Student: A methionine on one of the target's helices sits amid leucines and charged side chains at the site this nanobody faces. The target is a bacterial addiction module toxin of the HicA family.

Target sequence: MTPKLPSFNACQVISILKRHGFALDRQSGSHAVFIHSDGRRTTVPIHGKRDLGKGILHQIMKDAELTLDDMMKG

Starting nanobody: QLQLVETGGGLVKPGGSLRLSCVVSGFWVLEHRMAWVRQAPGKELEWVSTISQFLGTTYYEDSVRGRFTISTDNAKNTLYLQMSSLKPEDTAVYYCARSLTPRSRNPSDFDPWGQGTQVTVSS

Co-folded model of the target and the binder:
């Protein structure tokens, strides 16, 4: 069985990142950079309230070292 | 009920190989970080390796890098540790565990734990 990653928009992803200790470092128009004190870093595209592409979401998760369980629990 | 059951330990000569298995019940290995942790006689627990299968990432303690390979079989909900080029200092009880944080290293960073399987590397 292969669990499926649900859809998330930028606001939802940012909320999850903040719960996991990430803080906004800088924003350049359509992109916001989030950092963690242990050196983890990821960039979230800000394009209104549309859901993020699954590839972009996977890369954010990989950069942030977040599991499927982390994303599903909000 | 969460349960992790390790198998595959045994006695092997230096330079030999073993594959450890950990069958997981109660949660999906794909959704979590899974780890191997070992305890040599008279020593503290030592983190060995971690896999986050959904992300495609693996990490290894320096002394086992290049000799051990962590993997999963998601259809069987099973975690593996392939051990090669075994040395006497690899002798330990090996535990599988779910890692609670991205950089788990302390015993409190893992829950649940398996019961462990003994690996003995001796001439």
């Amino acid at each position: 069985m292969t669990p499926k990653l649900p859809s998330f928009n930028a606001c939802q992803v940012i909320s999850i990142l903040k719960r996991h200790g990430f803080a906004l470092d800088r924003q350049s128009g359509s992109h916001a950079v989030f950092i963690h004190s242990d050196g983890r870093r990821t960039t979230v595209p800000i394009h209104g309230k549309r859901d993020l592409g699954k590839g972009i979401l996977h890369q954010i998760m990989k950069d942030a070292e977040l599991t499927l369980d982390d994303m599903m629990k909000g | 009920q969460l349960q992790l059951v390790e198998t595959g330990g045994g006695l092997v000569k230096p330079g030999g190989s073993l594959r450890l298995s950990c069958v997981v019940s109660g949660f999906w290995v794909l959704e979590h970080r899974m780890a191997w942790v070992r305890q040599a006689p008279g020593k503290e627990l030592e983190w060995v390796s971690t896999i986050s299968q959904f992300l495609g990432t693996t990490y290894y303690e320096d002394s086992v890098r290049g000799r051990f390979t962590i993997s999963t079989d998601n259809a069987k909900n099973t975690l593996y540790l392939q051990m090669s080029s075994l040395k006497p200092e690899d002798t330990a009880v090996y535990y599988c565990a779910r890692s609670l944080t991205p950089r788990s290293r302390n015993p409190s960073d893992f829950d649940p734990w398996g019961q462990g399987t003994q690996v003995t590397v001796s001439s």

How should I read the mutations?

Tutor: Every structure and outcome here comes from computation, not from experiment. Each round is compared with the current lead, the best design so far. Numbering runs sequentially along each chain, without an antibody scheme.

Student: The binder's His32, in CDR1, rests against the target's Asp69. Is H32Y worth synthesizing for tighter binding?

Tutor: No, it is predicted to bind worse. Tyr32 adds a hydrogen bond to Asp69, but the binder's Arg103 stops packing against the target's Arg40. The larger ring may shift the fit, so His32 stays.

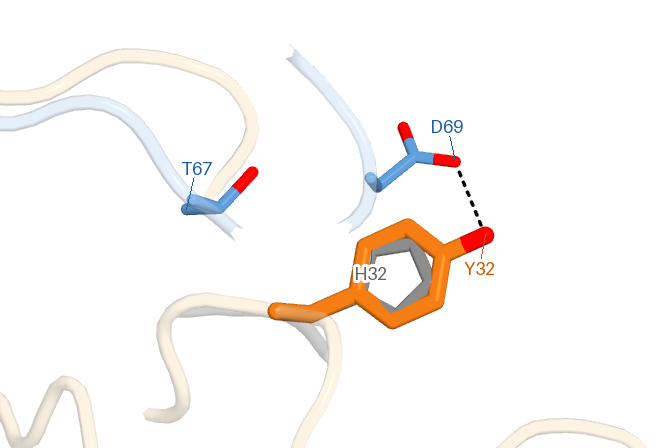
H32Y, with the old side chain gray, the new one orange and the target's Thr67 and Asp69 blue. Throughout, dashed lines are the polar contacts of just the one model drawn; the text follows the consensus of the predictions, so the two can differ.

Student: The binder's Glu31 touches the target's Pro3 and Leu68 and forms a backbone-to-backbone hydrogen bond with Asp69. Is E31Y likely to gain or lose affinity?

Tutor: It is predicted to gain, and becomes the current lead. Tyr31 makes the same contacts, so they don't explain the difference. Removing a negative charge near the acidic Asp69 plausibly helps.

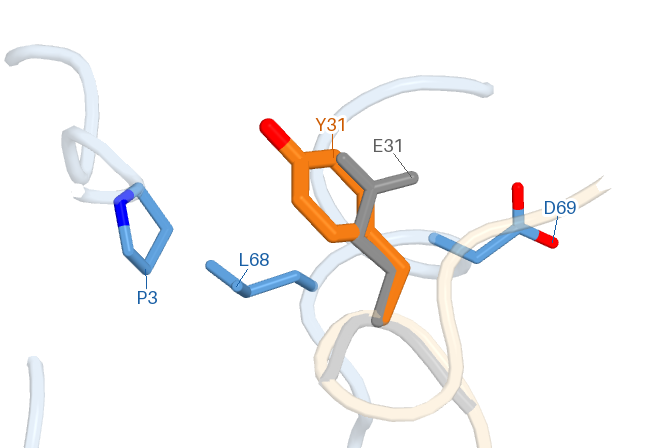
E31Y beside the target's Pro3, Leu68 and Asp69.

Student: The binder's Arg33 forms a salt bridge with the target's Asp70, lies against Thr67 and hydrogen-bonds to the Glu65 backbone. True or false: R33H would cost some binding.

Tutor: True, the predicted loss is large, and no reliable bound arrangement emerges. Histidine is shorter and mostly neutral, so it probably cannot span those partners.

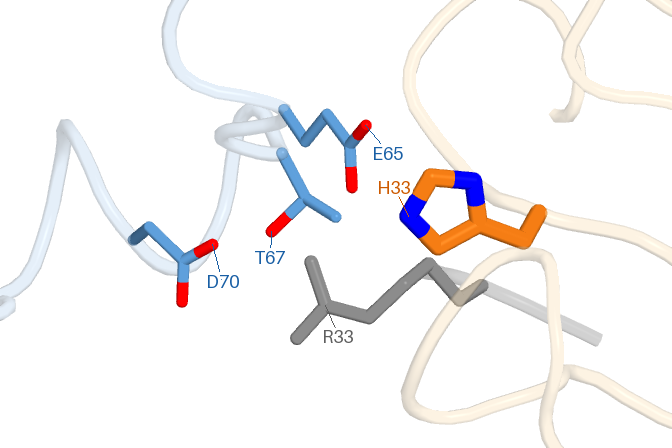
R33H with the target's Glu65, Thr67 and Asp70.

Student: The binder's Trp28 leans on the target's Met1. Would W28P be worth making?

Tutor: Probably not; predicted binding looks unchanged. Pro28 has no lasting contact with the target, which suggests that touching Met1 alone adds little. The lead keeps Trp28.

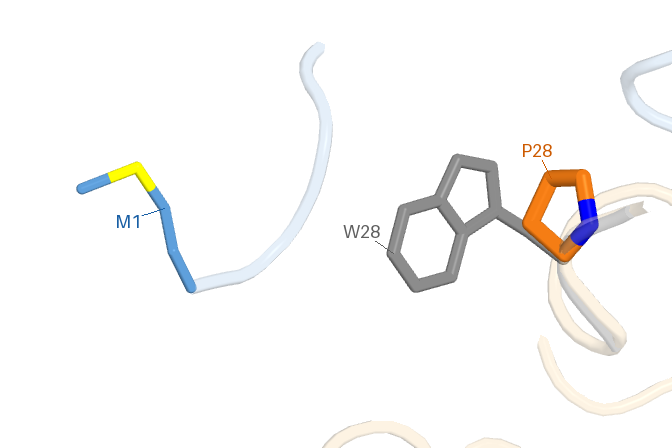
W28P with the target's Met1.

Student: In CDR2, Phe54 nestles against the target's Leu5, His58, Met61 and Leu68, and its backbone hydrogen-bonds to His58. Does F54M gain or lose affinity?

Tutor: It is expected to lose a great deal. Met54 keeps the backbone bond but packs only against Leu68, and the binder's Leu55 loses the target's Lys62. A flexible chain apparently covers this hydrophobic patch less well than a broad ring.

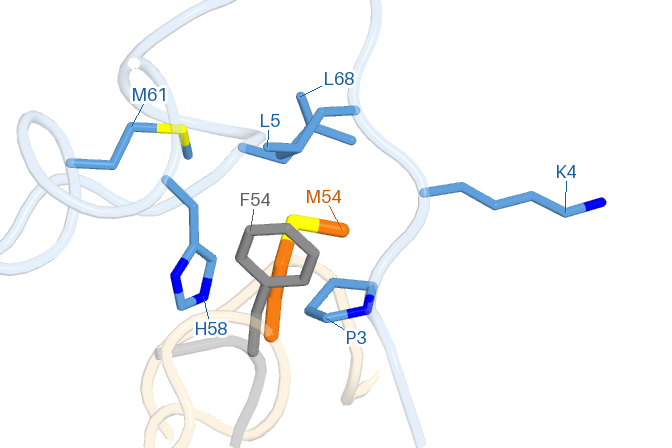
F54M among the target's Leu5, His58, Met61 and Leu68.

Student: Next door, Leu55 contacts the target's Met61, Lys62 and Glu65. True or false: L55N would weaken binding.

Tutor: True, modelled binding falls sharply. Asn55 trades that packing for a hydrogen bond to the backbone of the target's Leu66. The binder also loses Phe54's bond to His58 and Arg103's packing against Arg40. One polar bond seems a poor replacement for the nonpolar contact.

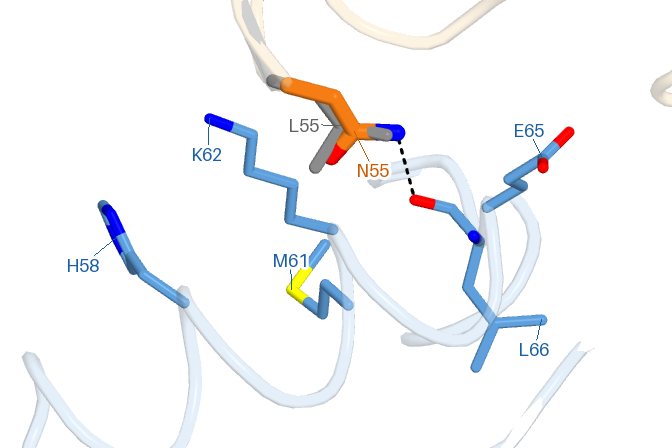
L55N near the target's Met61, Lys62, Glu65 and Leu66.

Student: Back at the binder's Arg33, which engages the target's Glu65, Thr67 and Asp70, is R33G worth synthesizing?

Tutor: No, it is predicted to bind far worse, and its placement on the target is uncertain. Glycine removes the side chain behind those interactions and may also loosen the loop.

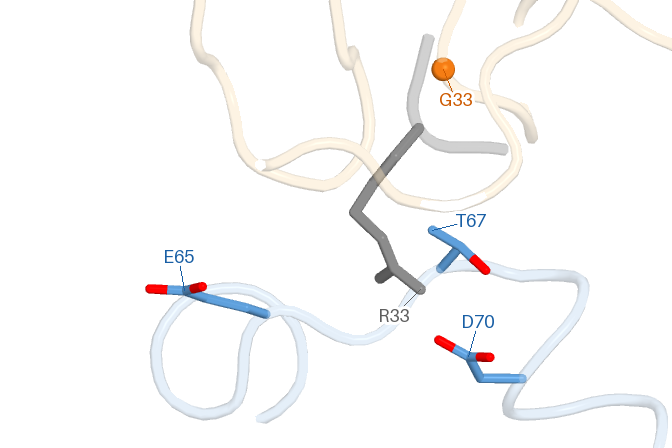
R33G beside the target's Glu65, Thr67 and Asp70.

Student: The lead's Tyr31 touches the target's Pro3 and Leu68 and pairs with the Asp69 backbone. How do you assess Y31F for gain or loss?

Tutor: Likely neither; computed affinity holds. Phe31 keeps the backbone pairing, lies against Leu68 and Asp69, and bonds through its backbone to the target's Thr67. The hydroxyl looks dispensable, though the lead retains Tyr31.

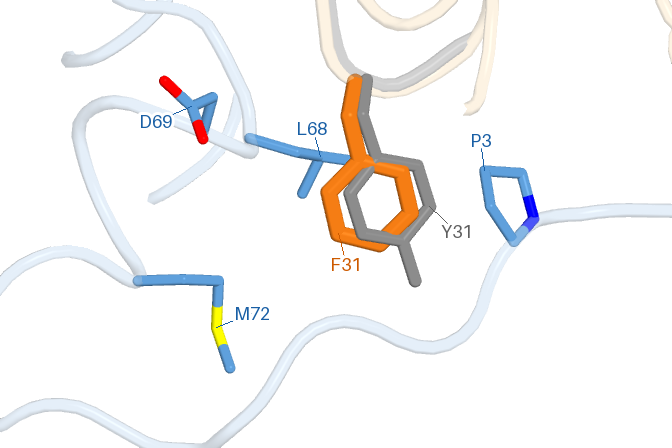
Y31F with the target's Pro3, Leu68, Asp69 and Met72.

Student: True or false: R33N, replacing the binder's arginine that links the target's Glu65 backbone and Asp70, would cost binding.

Tutor: True, a large loss is predicted, again without a trustworthy pose. Asparagine can hydrogen-bond but, like histidine and glycine, presumably lacks the necessary reach and charge.

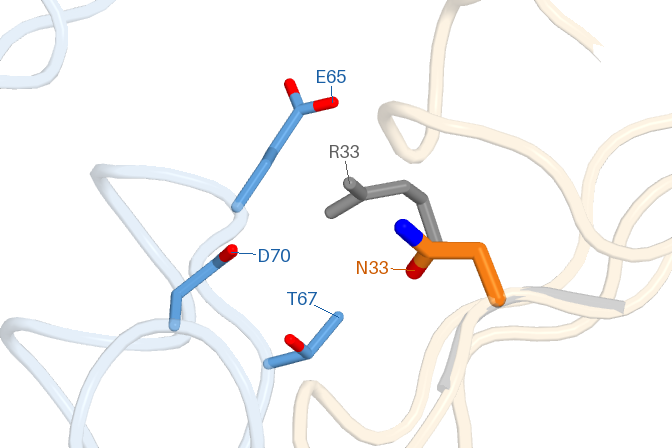
R33N overlaid on the earlier design's pose, with the target's Glu65, Thr67 and Asp70.

Student: The binder's Leu30 sits against the target's Pro3 and Leu68. Is L30F worth making for a tighter complex?

Tutor: No, it is expected to bind worse. Phe30 touches the same two residues, so the contacts offer no explanation. The ring may simply fit less comfortably.

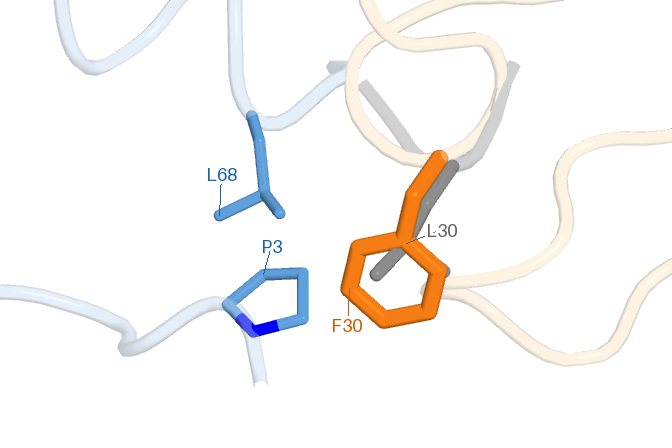
L30F next to the target's Pro3 and Leu68.

Student: Ser52, in CDR2, only grazes the target's Thr67. Would S52N gain or lose affinity?

Tutor: A gain is predicted, and Asn52 joins Tyr31 in the current lead. It hydrogen-bonds to the backbone of the target's Leu66. Its neighbours adjust: Phe54 gives up its packing and bond with the target's His58, while Leu55 picks up His58 and leaves Glu65. The longer amide probably reaches a backbone group that serine cannot.

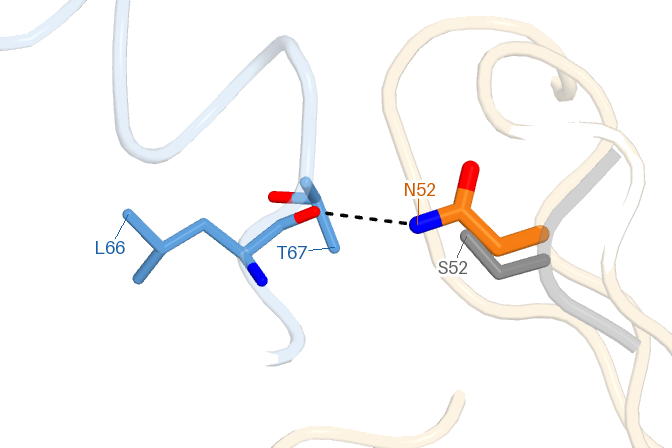
S52N with the target's Leu66 and Thr67.

Student: The binder's Phe54 now covers the target's Leu5, Met61 and Leu68. True or false: F54L would sacrifice some binding.

Tutor: True, predicted binding drops. Leu54 reaches only Leu68, although the binder's Leu30 gains contact with the target's Thr2. As with methionine, being hydrophobic seems insufficient without the ring's breadth.

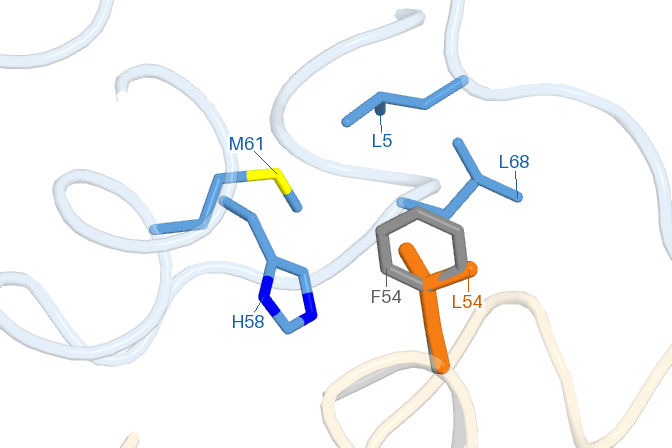
F54L among the target's Leu5, His58, Met61 and Leu68.

Student: The binder's Leu55 now lies along the target's His58, Met61 and Lys62. Does L55E merit synthesis?

Tutor: No, its modelled binding is far worse. Glu55 hydrogen-bonds to His58 and touches both it and Met61, and the binder's Phe54 regains His58, but the Lys62 contact goes. Partly burying a charge probably costs more than the bond repays.

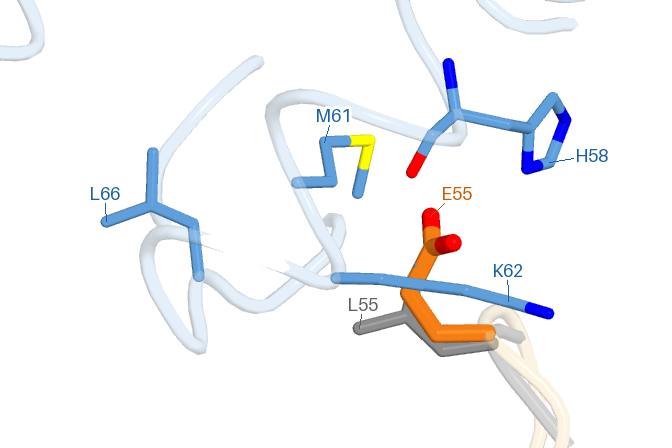
L55E beside the target's His58, Met61, Lys62 and Leu66.

Student: The binder's Tyr31 now touches the target's Pro3, Leu68 and Asp69, with its backbone bonded to Thr67 and Asp69. Assess whether Y31S gains or loses affinity.

Tutor: It is predicted to gain, and becomes the current lead. Ser31 keeps both backbone bonds and the Asp69 contact. The binder's Trp28 spreads onto the target's Thr2 and Pro3, while Leu30 leaves Pro3. So the ring appears unnecessary, and a small neutral residue may let CDR1 settle better.

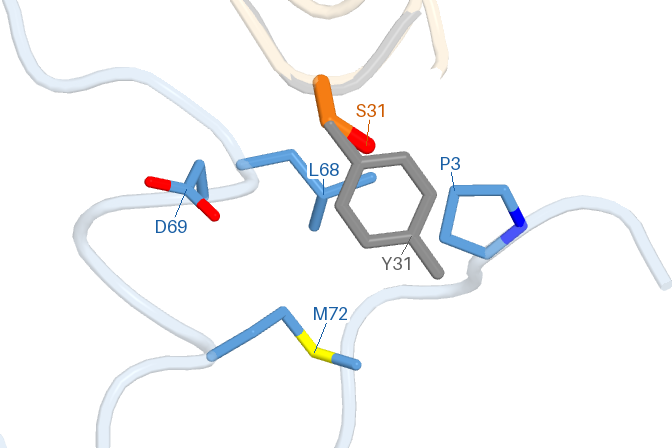
Y31S near the target's Pro3, Leu68, Asp69 and Met72.

Student: True or false: L55T, changing the binder's leucine that meets the target's His58, Met61 and Lys62, would cost binding.

Tutor: False; binding is predicted to be retained, and Leu55 stays. Thr55 still contacts Met61 and Lys62. The binder's Thr57 gains Lys62, while Ser31 stops packing against the target's Asp69. Threonine's methyl group may preserve enough nonpolar contact where asparagine and glutamate do not.

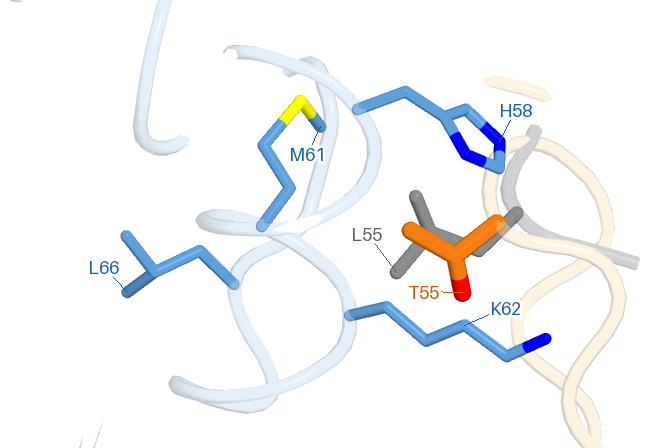
L55T with the target's His58, Met61, Lys62 and Leu66.

Student: The binder's Trp28 now spans the target's Met1, Thr2 and Pro3. Is W28P worth synthesizing in this lead?

Tutor: No, here it is predicted to bind worse. Pro28 again holds no stable contact, and the binder's Ser31 loses its packing against the target's Asp69. The same mutation probably matters more now because tryptophan has more contact to lose.

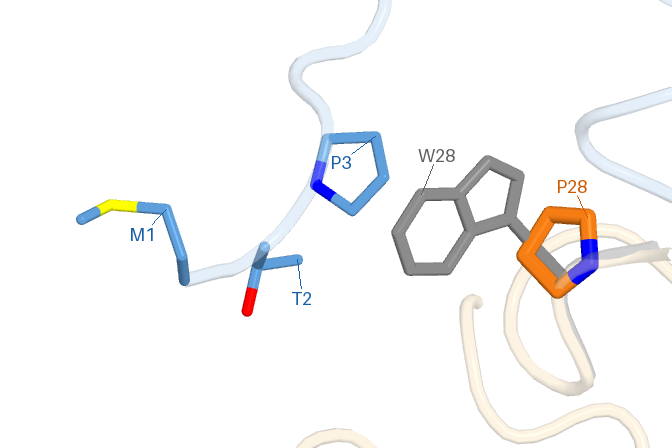
W28P beside the target's Met1, Thr2 and Pro3.

Student: Which design ranks highest overall?

Tutor: The one carrying E31S and S52N relative to the start. Its predicted binding is far better, and its interface is modelled with confidence.

Final sequence: QLQLVETGGGLVKPGGSLRLSCVVSGFWVLSHRMAWVRQAPGKELEWVSTINQFLGTTYYEDSVRGRFTISTDNAKNTLYLQMSSLKPEDTAVYYCARSLTPRSRNPSDFDPWGQGTQVTVSS

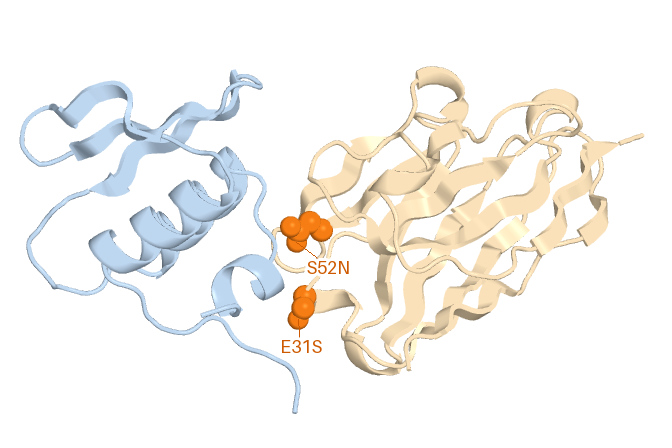
The whole final complex, with the target pale blue, the binder pale orange and side chains that differ from the start as orange spheres.

Student: What does this target want from a binder?

Tutor: The predictions favor arginine at binder position 33, linking the target's Asp70 and Glu65 backbone, and phenylalanine at 54, covering Leu5, Met61 and Leu68. Position 55 suits leucine or threonine against the target's helix, and asparagine at 52 reaches the Leu66 backbone. Position 31 bonds through its backbone and does best with small, neutral serine, alongside tryptophan at 28 on the target's N-terminus. CDR3's Pro102 and Arg103 meet the target's Arg40 and Glu65, but no mutation tests them.

The predictions disfavor shortening Arg33, removing the ring at 54, placing asparagine or glutamate at 55, keeping glutamate at 31, and putting larger aromatics at 30 or 32. They also argue against proline at 28 once the tryptophan is well seated, and against trading established packing for a new hydrogen bond on the assumption that the bond will pay for it.